# Shaping a minibinder against a baseplate protein J-like domain

A phenylalanine at the end of one target helix is the landmark of this site, and the turn of a two-helix binder gathers around its ring. The target is a baseplate protein J-like domain-containing protein from Sphingomonadales, and the partner is an 81-residue minibinder.

Target sequence: MVGSIASSPAVDLSTLPAPVLVDQPDYETRLAGKIARLVAQMPAFTALVESDPAILLLEADCYDEVVLAQAFNDAARGMLLAFAAGANLDQLGALMDVPRLVVAQATGTTPAVMESDTAFRQRIQLAPHSFSVAGPELAYVFHARSAHGDVADATAISPSPGEVVVTVLSASGTGVPAPAVIAAVEAVLQGDVRPLTDHVTVQPAQLVNFTVEARLFVFAGPDQGLILATAQASVAAHLAEVRKLGRDVARSALVAALHVGNVQRVELLQPAADVAIDFSQVATATSVSVSIAGTEL

Starting binder: MEERIRRLRRALREDYAYERQLQREKRMFLRNARGHERGRRKIRAFYNFMLFEIRLIIAFTTLELRYNERAYRLVQRLRHQ

The two are predicted to dock like this:
């Protein structure tokens, strides 16, 4: 089997539903439960008017509970690896001795560019592989991504016994890494981290260009501009998510991304076929054109 | 109230599935890191923290489910009086 980052044993936790810590606030349901409890404790209580002091007290109590439940939910989400950001994510990385990397150093008035939360989360998820005694392909991927902050993605495959080919995607420019980035990755991978018998070759990513052209048919309604903007944002997010080495661009996934609320039908004109991508390549959308072509009932 | 109870039951099933996946991952990485004691300590700390988080979530979701089931039964009892 050719190793790819898509076959990682670690689950991409960012795509799973968040675990429910406290159910989303529902004031009316909680108030009904509180009133039922009051009536059960005071069977003679029959006044259910809005101005009753007991009802007003339960309403205030219910509101406070809803606010606290939401605050707990928000805090707990900030601690989960799938949703943690900023400093919280840094603390999770520290458990594996994985620091956030610098992508570009600070210059005069320009602050340093730091590794994104998305890239950092992925490296944290890969870090357990670095301790494997078998030296799996994902250990090479972890070390390549950790060798230089400009490494946005890496793949490792073994085309034959004792041979390892590592491909590097840059976070900057077109995605083709500068020679200095390649040299930094080579220095790490050809040093202490590789098994003694492996010959490691490091190469830059190859770009495979494509275009997206789509027409949307929307249900009649007042705000087609919002529908278009939502579809454009959704497909842009999808294209960013699939900008990875070895990740095919599927027509069906593009259609699904464009099929936002109030869209009846999506007509995808380009790409005419799925964009097939191997471990050494990354699909690059050179243009994205989405338009509303008509109204459906 | 019935829809909220159904959502909570579904959420609890998903939480347990997430916990089981974390346990499987922990076992796999500890197995793959045999002989690397420093790495195994880091893996244990990392996964034990994540398991603690999901177990806390399961505990609170369970309590919320029980509260809603009891409230639902009380509301139904009052409607039959």
């Amino acid at each position: 089997m050719v190793g790819s980052i898509a076959s990682s044993p670690a689950v991409d936790l960012s795509t799973l539903p968040a675990p429910v810590l406290v159910d989303q606030p529902d004031y009316e349901t909680r108030l009904a439960g509180k009133i039922a409890r009051l009536v059960a404790q005071m069977p003679a209580f029959t006044a259910l008017v809005e101005s009753d002091p007991a009802i007003l007290l339960l309403e205030a109590d219910c509101y406070d509970e809803v606010v606290l439940a939401q605050a707990f939910n928000d805090a707990a989400r900030g601690m989960l690896l799938a949703f943690a950001a900023g400093a919280n994510l840094d603390q999770l990385g520290a458990l594996m001795d994985v620091p956030r990397l610098v992508v570009a150093q600070a210059t005069g008035t320009t602050p340093a560019v730091m590794e994104s939360d998305t890239a950092f989360r992925q490296r944290i998820q890969l870090a357990p592989h670095s301790f494997s005694v078998a030296g799996p392909e994902l250990a090479y991927v972890f070390h390549a991504r950790s060798a230089h902050g400009d490494v946005a993605d890496a793949t490792a495959i073994s085309p034959s016994p004792g041979e390892v080919v590592v491909t590097v995607l840059s976070a900057s420019g077109t995605g083709v890494p500068a020679p200095a980035v390649i040299a930094a990755v080579e220095a790490v991978l050809q040093g202490d981290v590789r098994p003694l018998t492996d010959h490691v070759t490091v190469q830059p990513a190859q770009l495979v260009n494509f275009t997206v052209e789509a027409r949307l048919f929307v249900f009649a309604g007042p705000d087609q501009g919002l529908i278009l903007a939502t579809a454009q944002a959704s497909v842009a997010a999808h294209l960013a998510e699939v900008r990875k080495l070895g990740r095919d661009v599927a027509r069906s996934a593009l259609v699904a991304a464009l099929h936002v609320g109030n869209v009846q039908r999506v007509e995808l004109l380009q790409p005419a076929a799925d964009v097939a991508i191997d471990f050494s390549q990354v699909a690059t959308a050179t243009s994205v054109s989405v338009s509303i072509a008509g109204t459906e009932l | 109230m019935e829809e909220r109870i159904r959502r909570l039951r579904r959420a609890l099933r998903e939480d347990y599935a997430y916990e089981r996946q974390l346990q499987r991952e922990k076992r796999m990485f500890l197995r793959n890191a045999r002989g690397h004691e420093r790495g195994r300590r880091k893996i244990r700390a990392f996964y034990n923290f994540m398991l603690f988080e999901i177990r806390l979530i399961i505990a609170f979701t369970t309590l919320e489910l029980r509260y809603n089931e009891r409230a639902y039964r009380l509301v139904q009892r009052l409607r039959h009086q």

All structures and binding outcomes here are computer predictions, with nothing measured. In each round a script makes one edit to the reference, the best design so far, which changes only when a variant outperforms it.

## The ends of the helices and the turn

R4P: predicted binding improves over the reference, here the starting design. Near the beginning of the binder's first helix, Arg4 forms a salt bridge with target Asp23 and a hydrogen bond to the Gln24 backbone, but it also lies near the like-charged target Arg30. Pro4 exchanges all this for packing against Asp26. Proline is usually tolerated in a helix's first turn, and relief of charge repulsion may help in this setting, though the contacts do not establish the cause. R4P is carried forward.

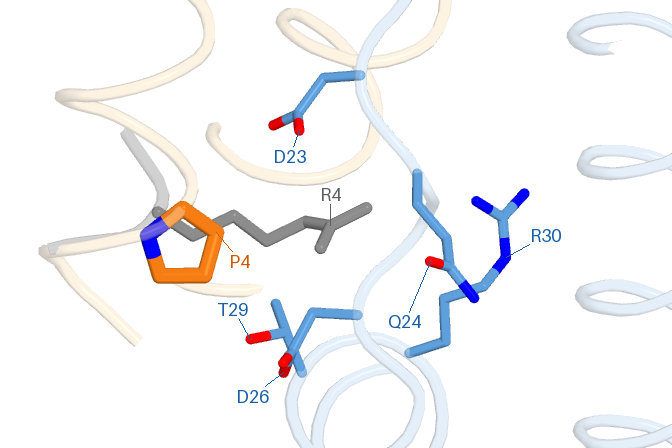
R4P beside target Asp23, Gln24, Asp26 and Arg30, with the old side chain gray, the new one orange and target residues blue. Throughout, dashed lines are the polar contacts of just the one model drawn; the text counts only contacts that most of the models share.

In the modelled complex, the L74I variant binds about as favorably as the reference. Late in the second helix, either isomer packs against target Ala36 and Arg37, suggesting that this patch accepts both branching patterns. Elsewhere, binder Tyr18 gains contact with target Leu13, while Pro4 loses Asp26 and Phe49 loses Met79. Leu74 stays.

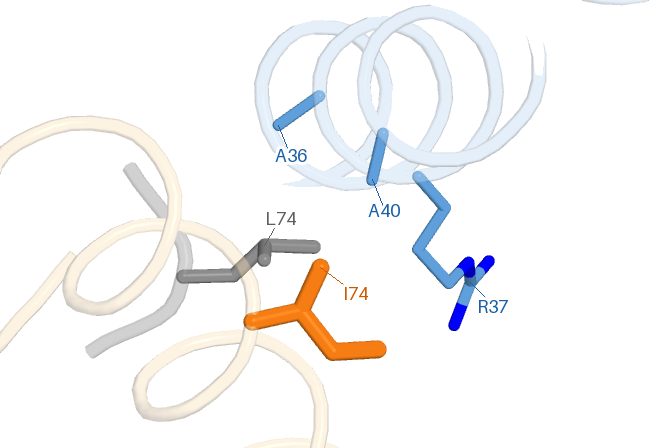
L74I with target Ala36, Arg37 and Ala40.

Consider N32Q, which is predicted to leave binding roughly unchanged. Just before the binder's turn, residue 32 makes a backbone-to-backbone hydrogen bond with target Val133 in both versions. That bond uses no side-chain atoms, which probably explains why a longer amide matters little. The reference keeps Asn32.

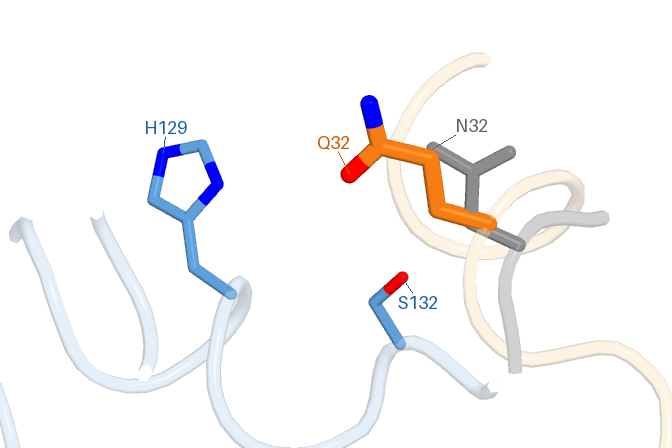
N32Q with target His129 and Ser132.

## The inner face of the second helix

E64F: predicted binding deteriorates relative to the reference. Binder Glu64 forms a salt bridge with target Arg30, which an uncharged ring cannot supply. Phe64 packs against target Ala69 instead, and the pose shifts. Binder Pro4 loses contact with Asp26, and Glu14 and Asp15 lose their hold on Val20. The charge pair may therefore help position the whole binder, so Glu64 remains.

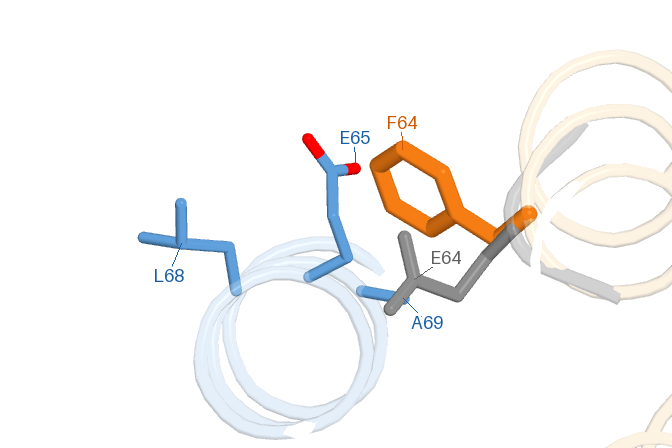
E64F with target Glu65, Leu68 and Ala69, the old binder laid onto the new pose.

The I57L variant is modelled to bind far less favorably than the reference. Binder Ile57 packs against target Ala76 and Leu80, whereas the leucine variant yields no reliable pose from which to read contacts. The two residues have the same size and similar hydrophobicity, but isoleucine branches closer to the backbone. A strict shape requirement is a plausible, unconfirmed explanation. Ile57 is retained.

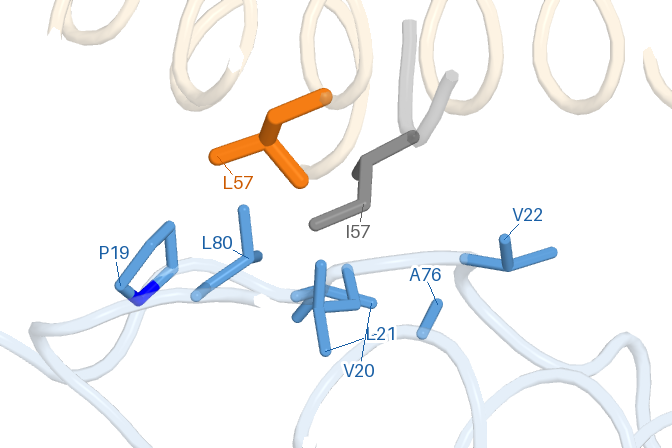
I57L with target Pro19, Leu21, Ala76 and Leu80.

Take F46V, which greatly worsens predicted binding. Binder Phe46 reaches into a hydrophobic cluster of target Leu95, Met96 and Ile124, and the shorter valine reaches only Met96. The turn also loses contacts: binder Ala33 and His36 leave target Phe131, and Asn32 loses its backbone bond to Val133, although His36 now touches that valine. The large ring seems both to fill the cluster and to keep the turn seated. Phe46 stays.

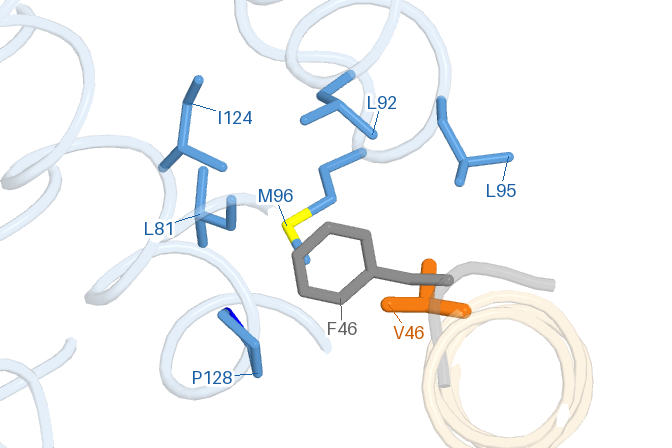
F46V with target Leu92, Leu95, Met96 and Ile124.

## The target loop around Val22

R7K: computed binding holds about steady. In the reference, Arg7 of the first helix only grazes target Gln24 and Asp26. Lysine keeps the positive charge and packs against target Val22, while binder Asp15 loses its hydrogen bond to the Val20 backbone. Exchanging one flexible cation for another seems to matter little at this edge, and the edit is dropped.

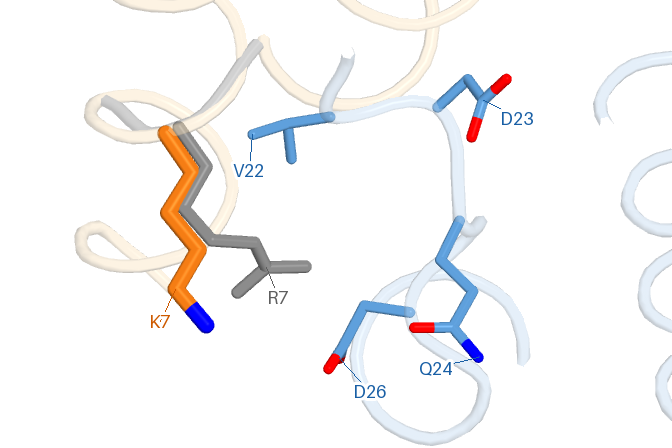
R7K with target Val22, Asp23, Gln24 and Asp26.

## The stretch from target Met79 to Leu81

In the predicted complex, the M50Q variant binds more favorably than the reference. Met50, on the second helix, packs against target Leu81. Gln50 hydrogen-bonds to that residue's backbone and packs against Leu92. Binder Tyr18 and Ile54 also gain contact with target Leu80, although Asp15 loses its bond to Val20.

Loops often leave backbone groups available for hydrogen bonding, even amid hydrophobic side chains. Glutamine has roughly methionine's reach and adds an amide that can satisfy such a group, which likely accounts for the gain. M50Q joins R4P in the reference.

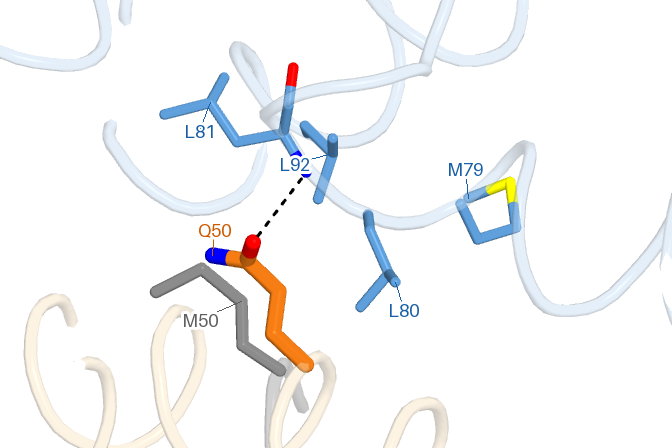
M50Q with target Met79, Leu80, Leu81 and Leu92.

Consider E53G, which is predicted to improve binding. About one helical turn from Gln50, binder Glu53 packs against target Met79. Gly53 makes only glancing contact with Ala76, Met79 and Leu80, but its neighbors gain: Gln50 now packs on Leu80, and Phe52 on Met79. Farther away, binder Val75 loses contact with target Ala32.

Glycine usually destabilizes a helix, yet removing a carboxylate from a nonpolar surface may save the cost of stripping away its water and let adjacent residues approach. This edit cannot separate the effect of charge from that of size. E53G is carried forward.

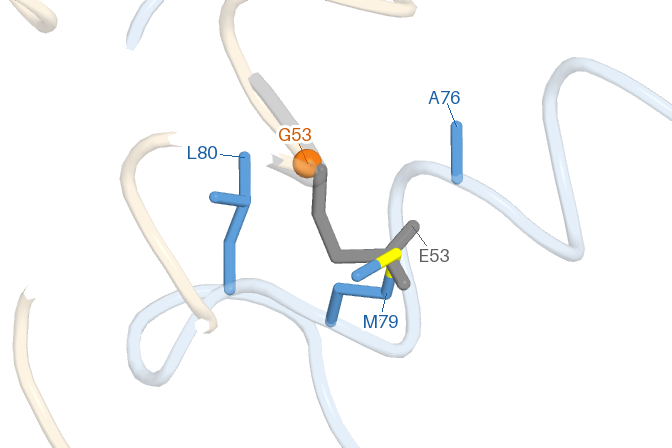
E53G with target Ala76, Met79 and Leu80.

## Around target Asp26, Phe72 and Val20

P4R: predicted binding is about level with the reference. Pro4 packs against target Asp26, while the restored arginine hydrogen-bonds to the Gln24 backbone and packs on Pro25, Asp26 and Thr29. Neither its earlier salt bridge nor its close approach to Arg30 returns. With Gln50 and Gly53 present, proline has no clear advantage, so its earlier benefit appears to depend on context. Pro4 stays.

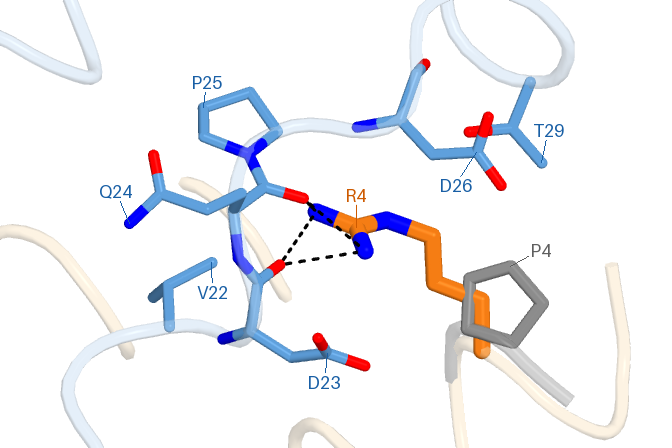
P4R with target Gln24, Pro25, Asp26 and Thr29.

When modelled with the target, the F60K variant binds about as well as the reference. Phe60, on the second helix, packs against target Ala69 and Phe72. Lysine keeps both contacts and adds a hydrogen bond to target Asn73. Its hydrocarbon stem can apparently stand in for the ring, but the added bond brings no clear benefit, and Phe60 remains.

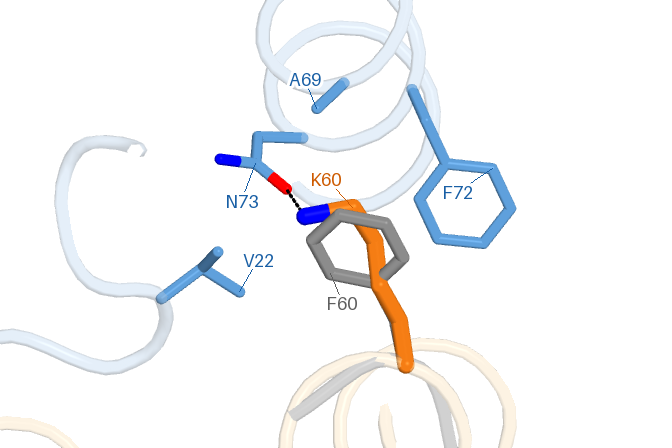
F60K with target Ala69, Phe72 and Asn73.

Next comes E14I, which has little effect on predicted binding. Either side chain on the first helix packs against target Val20, and in the variant binder Ile57 loses contact with target Leu21. Making this contact more hydrophobic offers no evident net reward, so the reference keeps Glu14.

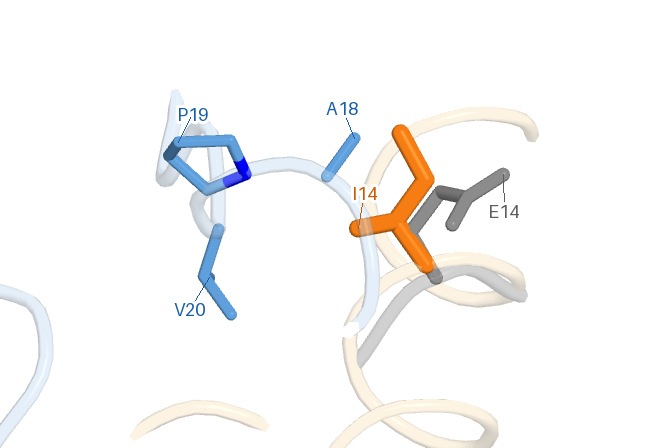
E14I with target Ala18, Pro19 and Val20.

F60M: computed binding stays near that of the reference. Methionine preserves the packing against target Phe72 but gives up Ala69. Phenylalanine, lysine and methionine all reach Phe72 and fare similarly, suggesting that binder position 60 has no special need for an aromatic ring. The edit is not kept.

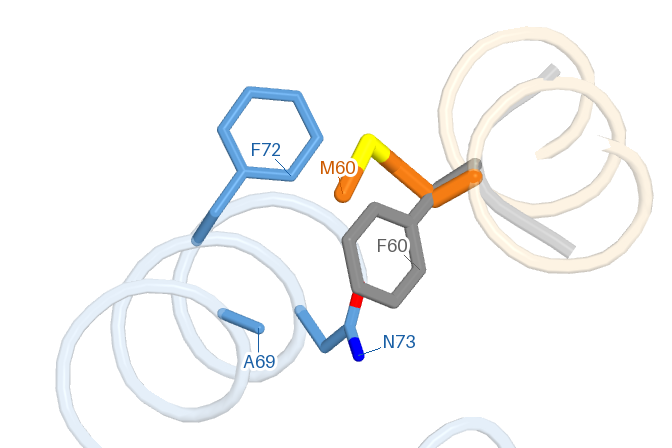
F60M with target Ala69, Phe72 and Asn73.

## From target Phe131 along the flanks

In the modelled complex, the I43M variant binds about as favorably as the reference. Early in the second helix, Ile43 packs against target Phe131, and the longer methionine also reaches Met96 and Pro128. Meanwhile, binder Lys42 loses Phe131, Ala11 loses Val20 and Ile57 loses Leu21. These losses may offset the extra local packing. Ile43 stays.

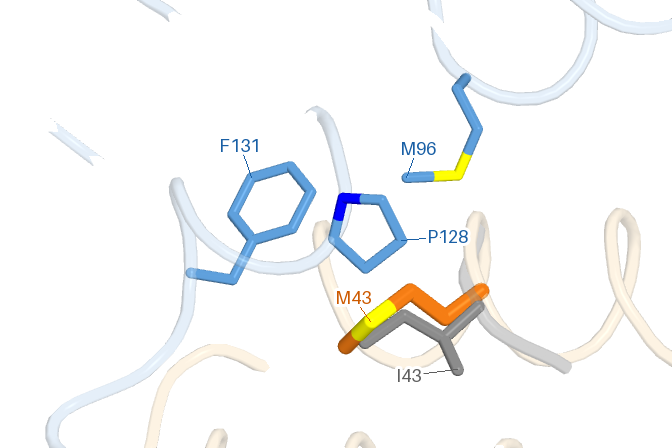
I43M with target Met96, Pro128 and Phe131.

Consider L78R, which leaves predicted binding about where it is. Near the binder's C-terminus, Leu78 packs against target Ala36 and Val39, while arginine keeps only Ala36. Tolerance of both a new charge and a lost contact suggests a peripheral position where the charged tip can reach water. Leu78 is retained.

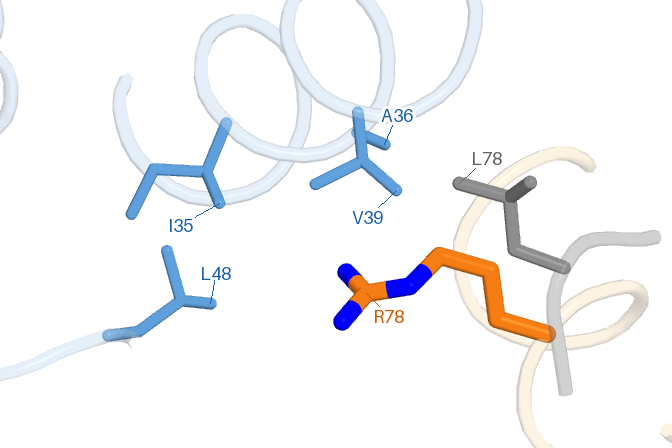
L78R with target Ile35, Ala36, Val39 and Leu48.

L56M: predicted binding holds roughly steady. Leu56, on the second helix, only brushes target Phe72 and Met79, whereas methionine packs against Phe72. The adjacent binder Ile57 trades target Leu21 for Val22. The flexible side chain seems to rearrange the packing without improving it overall, and the edit is dropped.

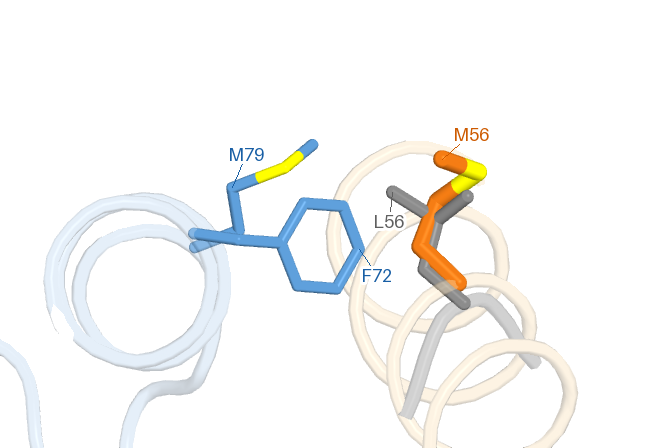
L56M with target Phe72 and Met79.

The D15E variant is expected to bind about as well as the reference. By now Asp15, on the first helix, has lost its backbone hydrogen bond and merely skirts target Pro19, Val20 and Leu21. Glutamate only grazes Val20. Neither acid engages the loop firmly, which probably explains the similar outcome. Asp15 remains.

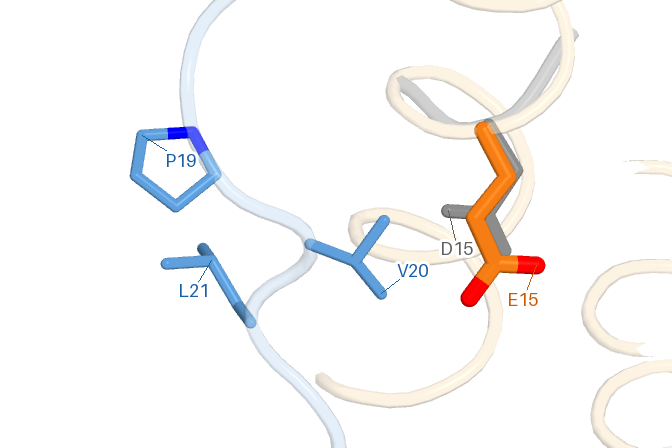
D15E with target Pro19, Val20 and Leu21.

## The assembled interface

The best design combines R4P, M50Q and E53G. Its modelled interface is confident, and its predicted binding is far better than that of the starting design.

Final binder: MEEPIRRLRRALREDYAYERQLQREKRMFLRNARGHERGRRKIRAFYNFQLFGIRLIIAFTTLELRYNERAYRLVQRLRHQ

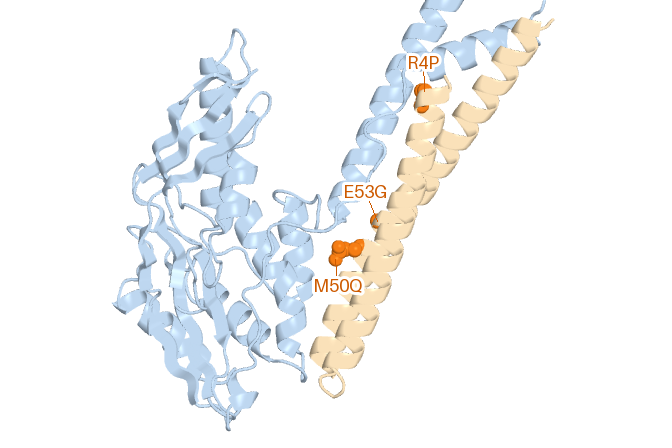
The final complex, with the target pale blue, the binder pale orange and side chains that differ from the start as orange spheres.

## What this target wants from a binder

The predictions favor an interface carried mainly by the binder's second helix. Position 46 calls for a large hydrophobic side chain, here phenylalanine, against target Leu92, Leu95, Met96 and Ile124. Position 57 favors isoleucine, which in the final model meets target Leu21, Ala76 and Arg77. Position 64 favors an acid paired with target Arg30. The substitutions to avoid are a small residue such as valine at 46, leucine at 57 and a ring in place of the acid at 64.

Along target Met79 to Leu81, the models prefer glutamine at binder position 50 to bond with the loop backbone, and glycine over glutamate at 53. Proline suits position 4, though arginine does about as well once those edits are present.

At the turn, binder Ala33, His36, Lys42 and Ile43 surround target Phe131, with Asn32 bonded to the Val133 backbone and Lys42 paired with Asp97. This arrangement seems worth preserving, although its individual contributions are largely untested. Binder positions 7, 14, 15, 32, 43, 56, 60, 74 and 78 tolerate the substitutions tried, but simply adding contacts at such positions brings no clear predicted gain.